The binder covers a mostly helical surface of a ProQ/FinO domain-containing protein from Rhizobium sp. MHM7A, where aromatic and aliphatic side chains lie among charged ones. The effects that follow are plausible but untested, since structures and outcomes alike are computed rather than measured.

Target: MRRSSLAWRRRMAKRLGQQDREAVLDFHKLLAKNHPQTFSDPASPVARLAPLKVGIHRDLCEKYPDVSKKTIRNFVNGYVYHPAYLRLTAVAQTNRIDLEGQVSGVVTEEQAQHSLALMEKHAAERKARQQSKSA

Starting binder: SIITFSILKKMSDDEIIKEMKKRLVDKGLVSEKTFSKLVKKVKKRFKDKKSFADAWYSIYSSVYFNGIDAEFLLEDD

Here is the predicted structure of the unmutated complex.
């Protein structure tokens, strides 16, 4: 198999982006280990369990002072903008959970409308890119 | 009521900044000082109208709906 040779090449070519992606992946795995009621392993088919507490990034910074702010920011951004997460927050009155898996708020009607609008925006962007390539 | 990207992308840059100040600063979610830094950063990074609107829509989503501190978004390394 070409995996060992290709993996070495990818590590060298992806050094700048690879380091950030590896840090986010490692952080996600750590959160799944330490907070299994809130986060599943990133390799799991259900990698987003529930909407998160509003402001959970502060709790993450407090509990993980040795993890860089950049890694926490990159994790949160990727997590909350992922299509699977948007689908969870598109249903009003769905419970939000904290780092201990306890209920901490709900998805508001305003949030559900925003999530649906953001999903529509992303779908329109994909369609526009396809049409732009065809032209 | 929410503002959508479709509405934002039709606004001028100055209109977008005014609308975001109303939704973020006037609501007490972002300080005026921090908002000024965000305006400077977005203007520097995003020169065309669509990307400028897209950046502000992302900031709006993060701060208003996900409760992310605006200072958190300024921390680039």
């Amino acid at each position: 198999m070409r995996r060992s040779s290709l993996a070495w090449r990818r590590r060298m070519a992806k050094r700048l982006g690879q380091q950030d992606r590896e840090a986010v992946l490692d952080f996600h795995k750590l959160l799944a280990k330490n907070h299994p009621q809130t986060f599943s392993d990133p390799a799991s088919p259900v990698a987003r369990l529930a909407p998160l507490k509003v402001g959970i990034h502060r709790d993450l910074c407090e509990k993980y002072p040795d993890v860089s702010k950049k890694t926490i920011r990159n994790f949160v951004n990727g997590y909350v903008y992922h299509p699977a997460y948007l689908r969870l927050t598109a249903v009003a009155q769905t419970n939000r959970i904290d780092l201990e898996g306890q209920v901490s708020g709900v998805v508001t009607e305003e949030q559900a409308q925003h999530s649906l609008a953001l999903m529509e925006k992303h779908a329109a962007e994909r369609k526009a890119r396809q049409q732009s390539k065809s032209a | 009521s929410i503002i959508t990207f479709s509405i934002l992308k039709k606004m001028s840059d100055d209109e977008i900044i005014k609308e975001m100040k109303k939704r973020l600063v006037d609501k007490g979610l972002v300080s005026e000082k921090t908002f000024s830094k965000l305006v400077k950063k977005v203007k520097k990074r995003f020169k065309d109208k669509k990307s400028f609107a897209d950046a502000w829509y992302s900031i709006y989503s993060s701060v208003y709906f996900n409760g992310i501190d605006a200072e958190f978004l300024l921390e680039d390394d």

The binder's fourth helix lies against target Y81 and the helix running from E110 to K121. The following loop and fifth helix cover target H57, R58 and R73. Each design modifies the baseline, the best binder so far, initially the starting sequence.

## Design 1: D54N and N66V

D54N with N66V leaves computed binding about level. In the fourth helix, N54 trades a salt bridge to target K121 for a hydrogen bond and removes a negative charge near target E125. V66 still touches target V80 and adds a backbone hydrogen bond to G55. Gains and losses may cancel, and the baseline stays.

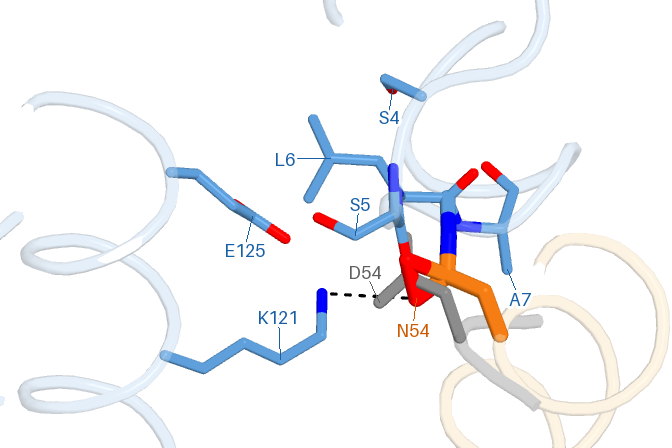
D54N near target K121 and E125, with the old side chain gray, the new one orange and target residues blue. Throughout, dashed lines are the polar contacts of just the one model drawn; the text counts only contacts that most of the models share.

## Design 2: F65K and G67S

Together, F65K and G67S rank far worse. F65, in the fourth helix, rests against target E110, Q111 and H114; lysine keeps only the last two. Loop residue S67 gains contacts with target V54 and H57, and the binder repositions. Losing the broad aromatic face may be costly, though losing glycine's flexibility could also matter.

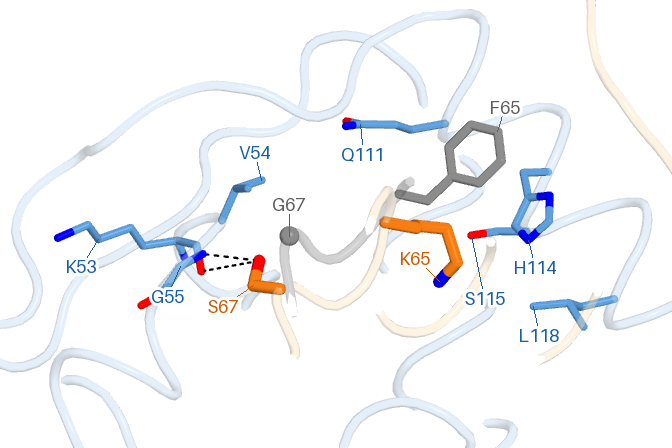
F65K and G67S with target V54, G55, Q111 and H114.

## Design 3: E75A and D77F

The E75A and D77F design ranks about the same and is not kept. In the binder's tail, A75 loses a backbone hydrogen bond to target R73, while F77 leaves target K70 and only grazes M12. The binder settles differently and its S61 gains a hydrogen bond to target Y81, which may compensate.

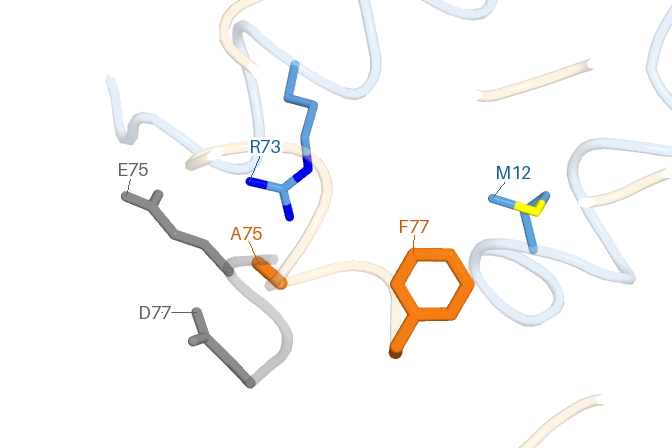
E75A and D77F with target M12 and R73, the old binder overlaid on the new pose.

## Design 4: T4A and D77H

Computed binding goes down sharply with T4A and D77H. Near the binder's N-terminus, A4 loses a faint contact with target A117. H77 only brushes target K70 and R73, a basic patch that should suit aspartate. Yet design 3 tolerates losing D77, so these contacts do not explain so large a drop.

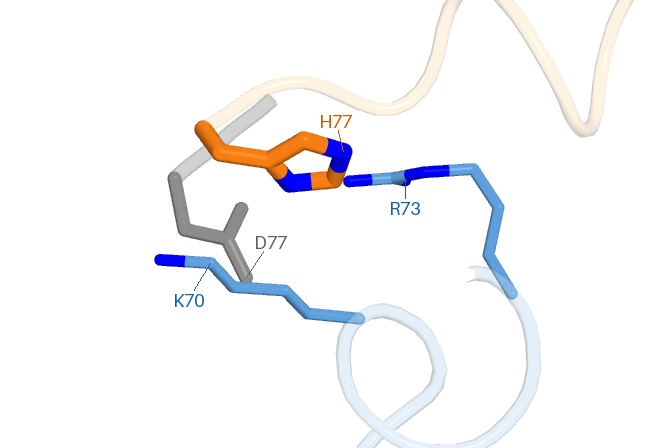
D77H beside target K70 and R73.

## Design 5: S62M

S62M makes little predicted difference, and the baseline stands. This fourth-helix residue loses its side-chain hydrogen bond to target Y81 but keeps the backbone one. Methionine lies against target N77 and Y81, so packing apparently substitutes for the polar contact.

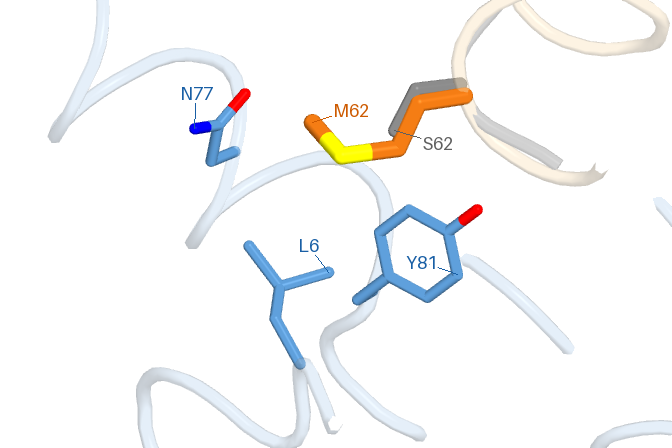
S62M near target N77 and Y81.

## Design 6: M20L and S58F

M20L with S58F outperforms in silico and becomes the baseline. Position 20, in the second helix, has no lasting target contact either way. In the fourth helix, F58 retains serine's backbone hydrogen bond to target Y81 and adds ring contacts with W8 and Y81. Covering these aromatics is a plausible benefit, but neither replacement is tested alone.

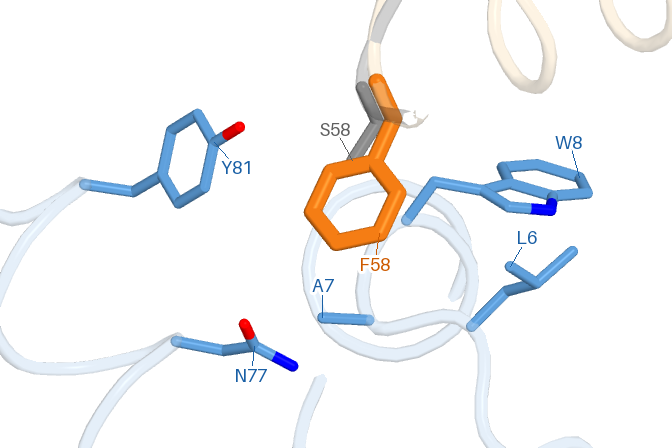
S58F among target W8, N77 and Y81.

## Design 7: F58D and F65W

F58D and F65W are predicted to destabilize the complex greatly. D58 keeps only the backbone bond to target Y81, putting a charge where a ring was. W65 preserves the old contacts and hydrogen-bonds to target H114, but neighboring binder Y64 loses its hold on target E110. Either loss could contribute.

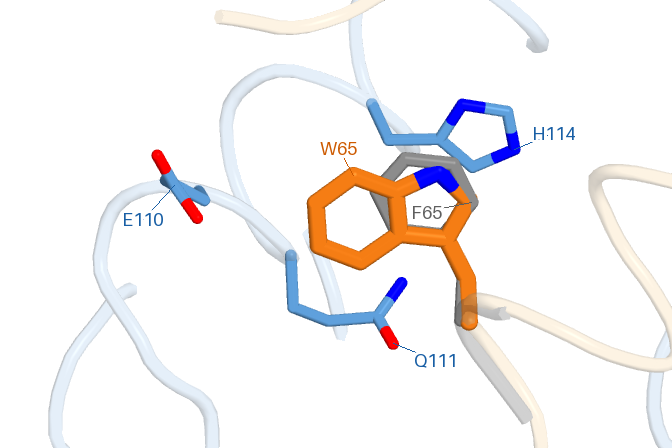
F65W with target E110, Q111 and H114.

## Design 8: F46H and Y64F

Combining F46H and Y64F underperforms in silico. F46, in the loop before the fourth helix, touches target W8, whereas the more polar histidine finds no stable partner. F64 lacks the hydroxyl that bonds to target E110, and the binder moves. This design cannot separate the two effects.

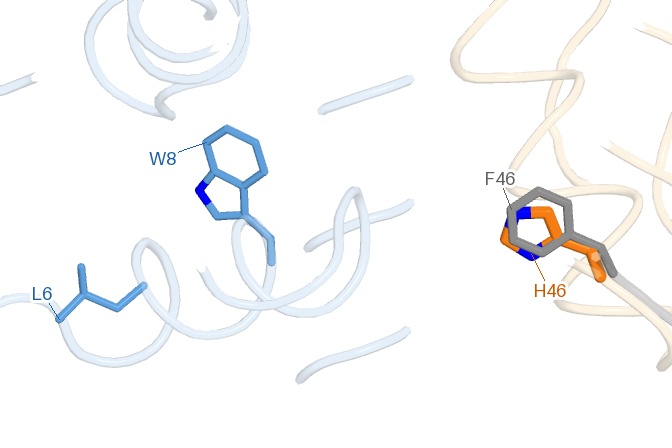
F46H near target L6 and W8.

## Design 9: Y57Q and E75S

Y57Q with E75S is predicted to diminish binding severely. From the fourth helix, Y57 spans target H114, L118 and K121; glutamine reaches only L118. S75 keeps the backbone bond to target R73 and adds a side-chain bond, making the lost tyrosine surface the likelier cause.

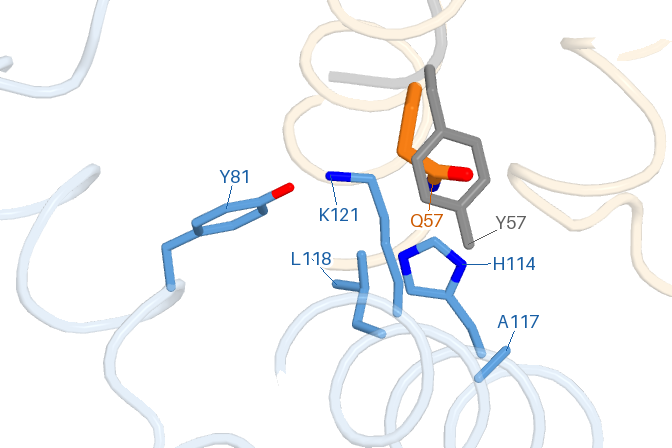
Y57Q facing target H114, L118 and K121.

## Design 10: S62G

S62G ranks worse. Both hydrogen bonds to target Y81 disappear, and binder S61 no longer packs against that ring. Unlike methionine, glycine offers nothing in exchange, and it may also loosen the helix.

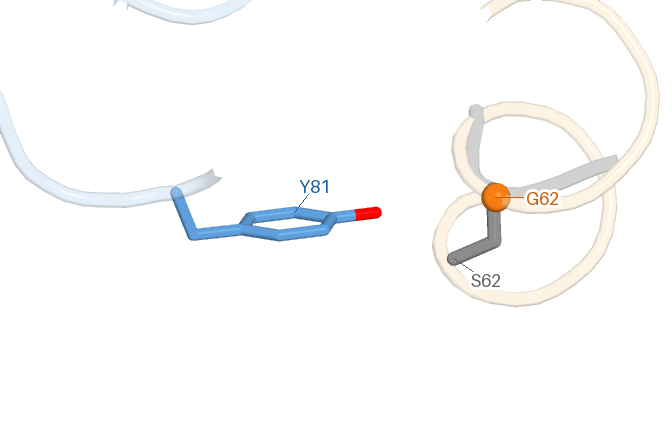
S62G beside target Y81.

## Design 11: F46M and F65Q

With F46M and F65Q, computed binding goes down steeply. M46 loses contact with target W8. Q65 gives up target E110 but forms hydrogen bonds with T89, R96 and Q111 as the binder reorients. The new polar contacts appear to be a poor exchange for two aromatic rings.

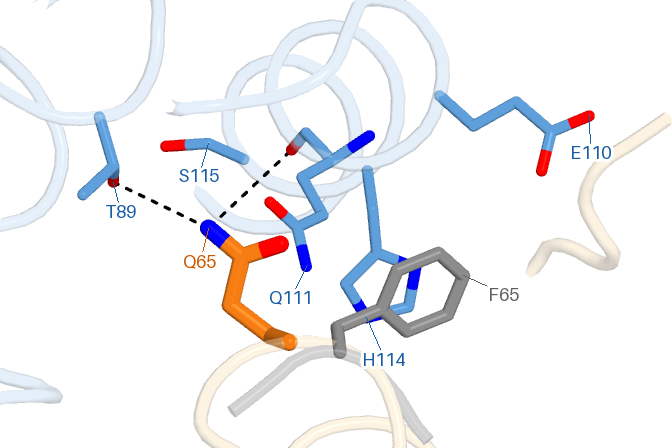
F65Q with target T89, E110, Q111 and H114.

## Design 12: L74M

L74M is predicted to boost binding and joins M20L and S58F in the baseline. In the fifth helix, leucine makes no sustained target contact, while methionine reaches target W8. Its longer, flexible side chain probably helps by covering the indole ring.

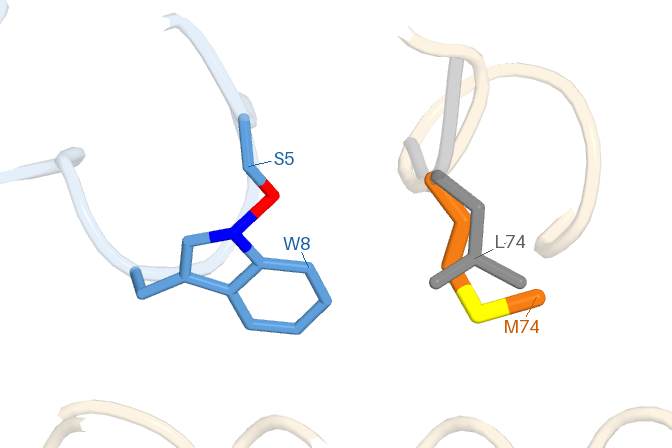
L74M near target S5 and W8.

## Design 13: S62G

On the updated baseline, S62G again underperforms in silico. The backbone bond to target Y81 survives this time, but the side-chain bond goes, and binder Y64 packs less against target E110. This supports a need for a side chain at 62.

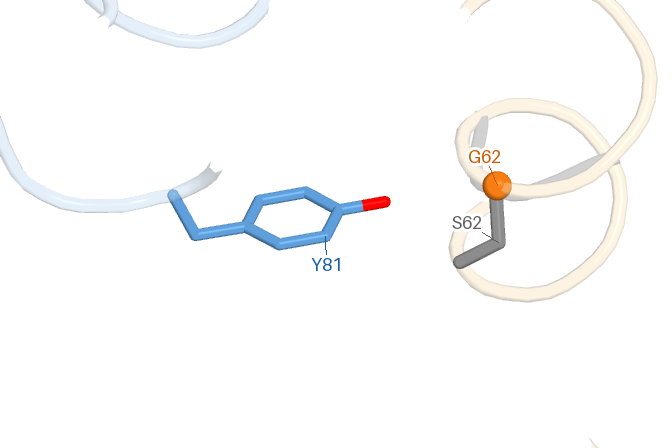
S62G next to target Y81.

## Design 14: Y64F

Y64F alone lowers computed binding. The ring now only skims target E110, without a hydrogen bond, and binder S61 loses its bond to target Y81. A new backbone bond from binder S1 to target E110 does not compensate, suggesting that the tyrosine hydroxyl matters.

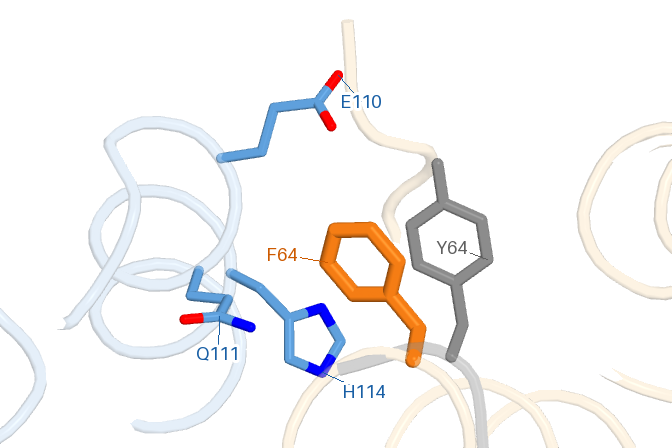
Y64F with target E110, Q111 and H114.

## Design 15: K47P and Y64F

K47P paired with Y64F ranks worse. Loop position 47 has no persistent target contact as lysine or proline. The hydrogen bonds to target E110 from position 64 and to target Y81 from S61 vanish again, so Y64F could account for the decline.

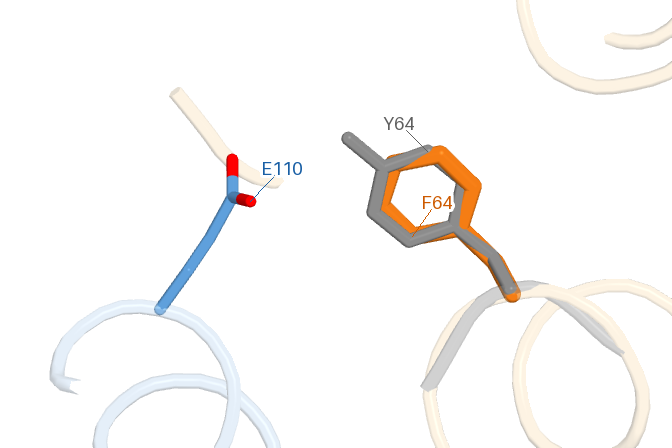
Y64F beside target E110.

## Design 16: S51A

Computed binding is essentially unchanged by S51A, which is not carried forward. Position 51 lies in the fourth helix, but neither small side chain engages the target.

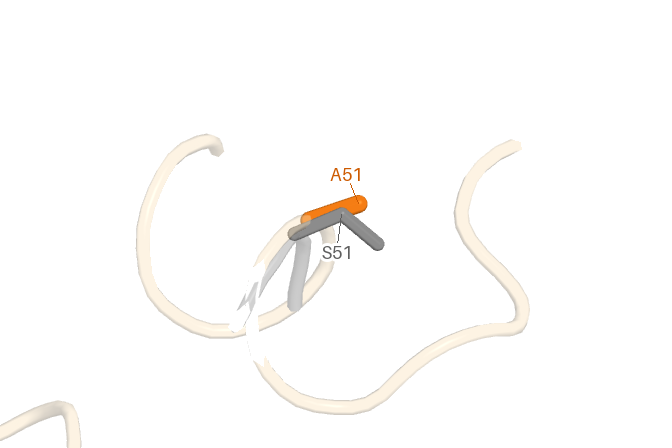
S51A, with no target residue close enough to draw.

## Design 17: F46I and D77Y

F46I and D77Y are predicted to destabilize the complex strongly. Isoleucine, though hydrophobic, misses target W8. In this baseline D77 touches target S4 and K70 and forms a salt bridge with R73; tyrosine keeps none of these, and the binder is displaced. Both losses may count.

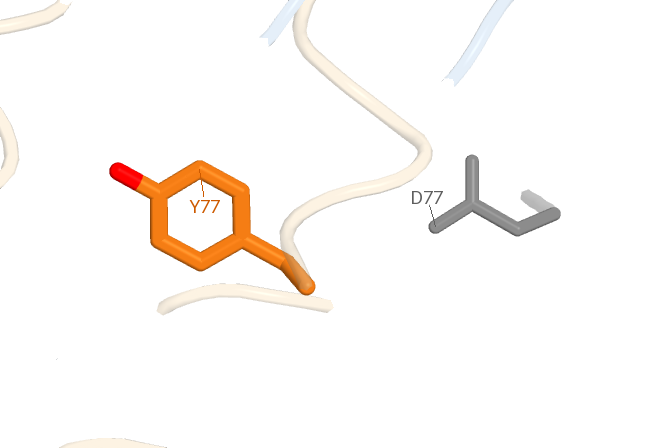
D77Y with the old binder overlaid on the new pose and no target residue close enough to draw.

## Design 18: D54A

D54A is predicted to diminish binding. Alanine relieves the like-charge pairing with target E125 but forfeits the salt bridge to K121. Since asparagine keeps a hydrogen bond there and is tolerated in design 1, a polar link to this lysine seems more important than the charge itself.

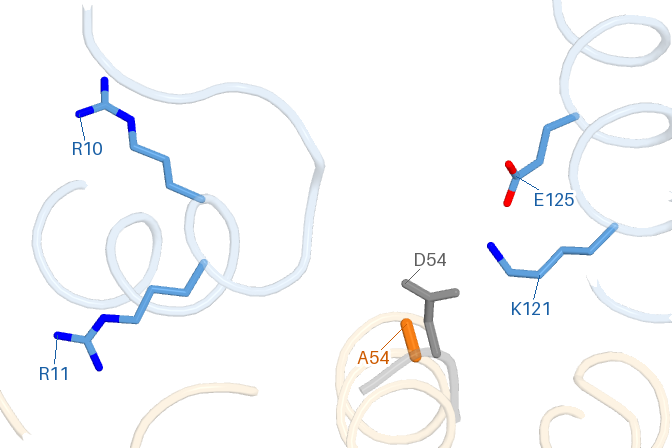
D54A near target K121 and E125.

## What the target wants

The best binder overall is design 12, carrying M20L, S58F and L74M.

Final binder: SIITFSILKKMSDDEIIKELKKRLVDKGLVSEKTFSKLVKKVKKRFKDKKSFADAWYFIYSSVYFNGIDAEFLMEDD

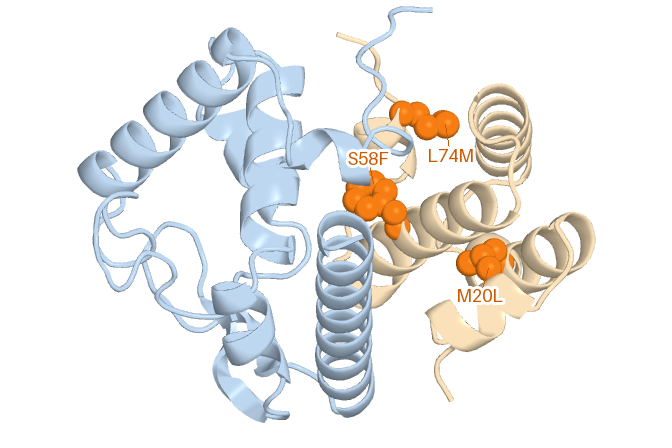
The final complex, with the target pale blue, the binder pale orange and side chains that differ from the start as orange spheres.

The predictions favor an aromatic face on the binder's fourth helix: Y57 against target H114, L118 and K121, F58 against Y81, and F65 against E110, Q111 and H114. They also favor nonpolar cover for target W8, supplied in the final model by binder V42, F46 and M74, while F58 sits nearer target N77. Among these positions, only 74 is tested alone.

Polar contacts complete the face. Binder 64 is best served by tyrosine's hydroxyl toward target E110, 54 by a hydrogen-bonding partner for K121, and 62 by serine or methionine against Y81. Binder D69 and F72 hold the patch around target H57 but are never varied, and the evidence on D77 is mixed.

The predictions argue against glycine at binder 62, phenylalanine at 64 and alanine at 54. With less certainty, because those replacements come in pairs, they also argue against giving up the rings at 46, 57, 58 and 65, even in exchange for extra hydrogen bonds.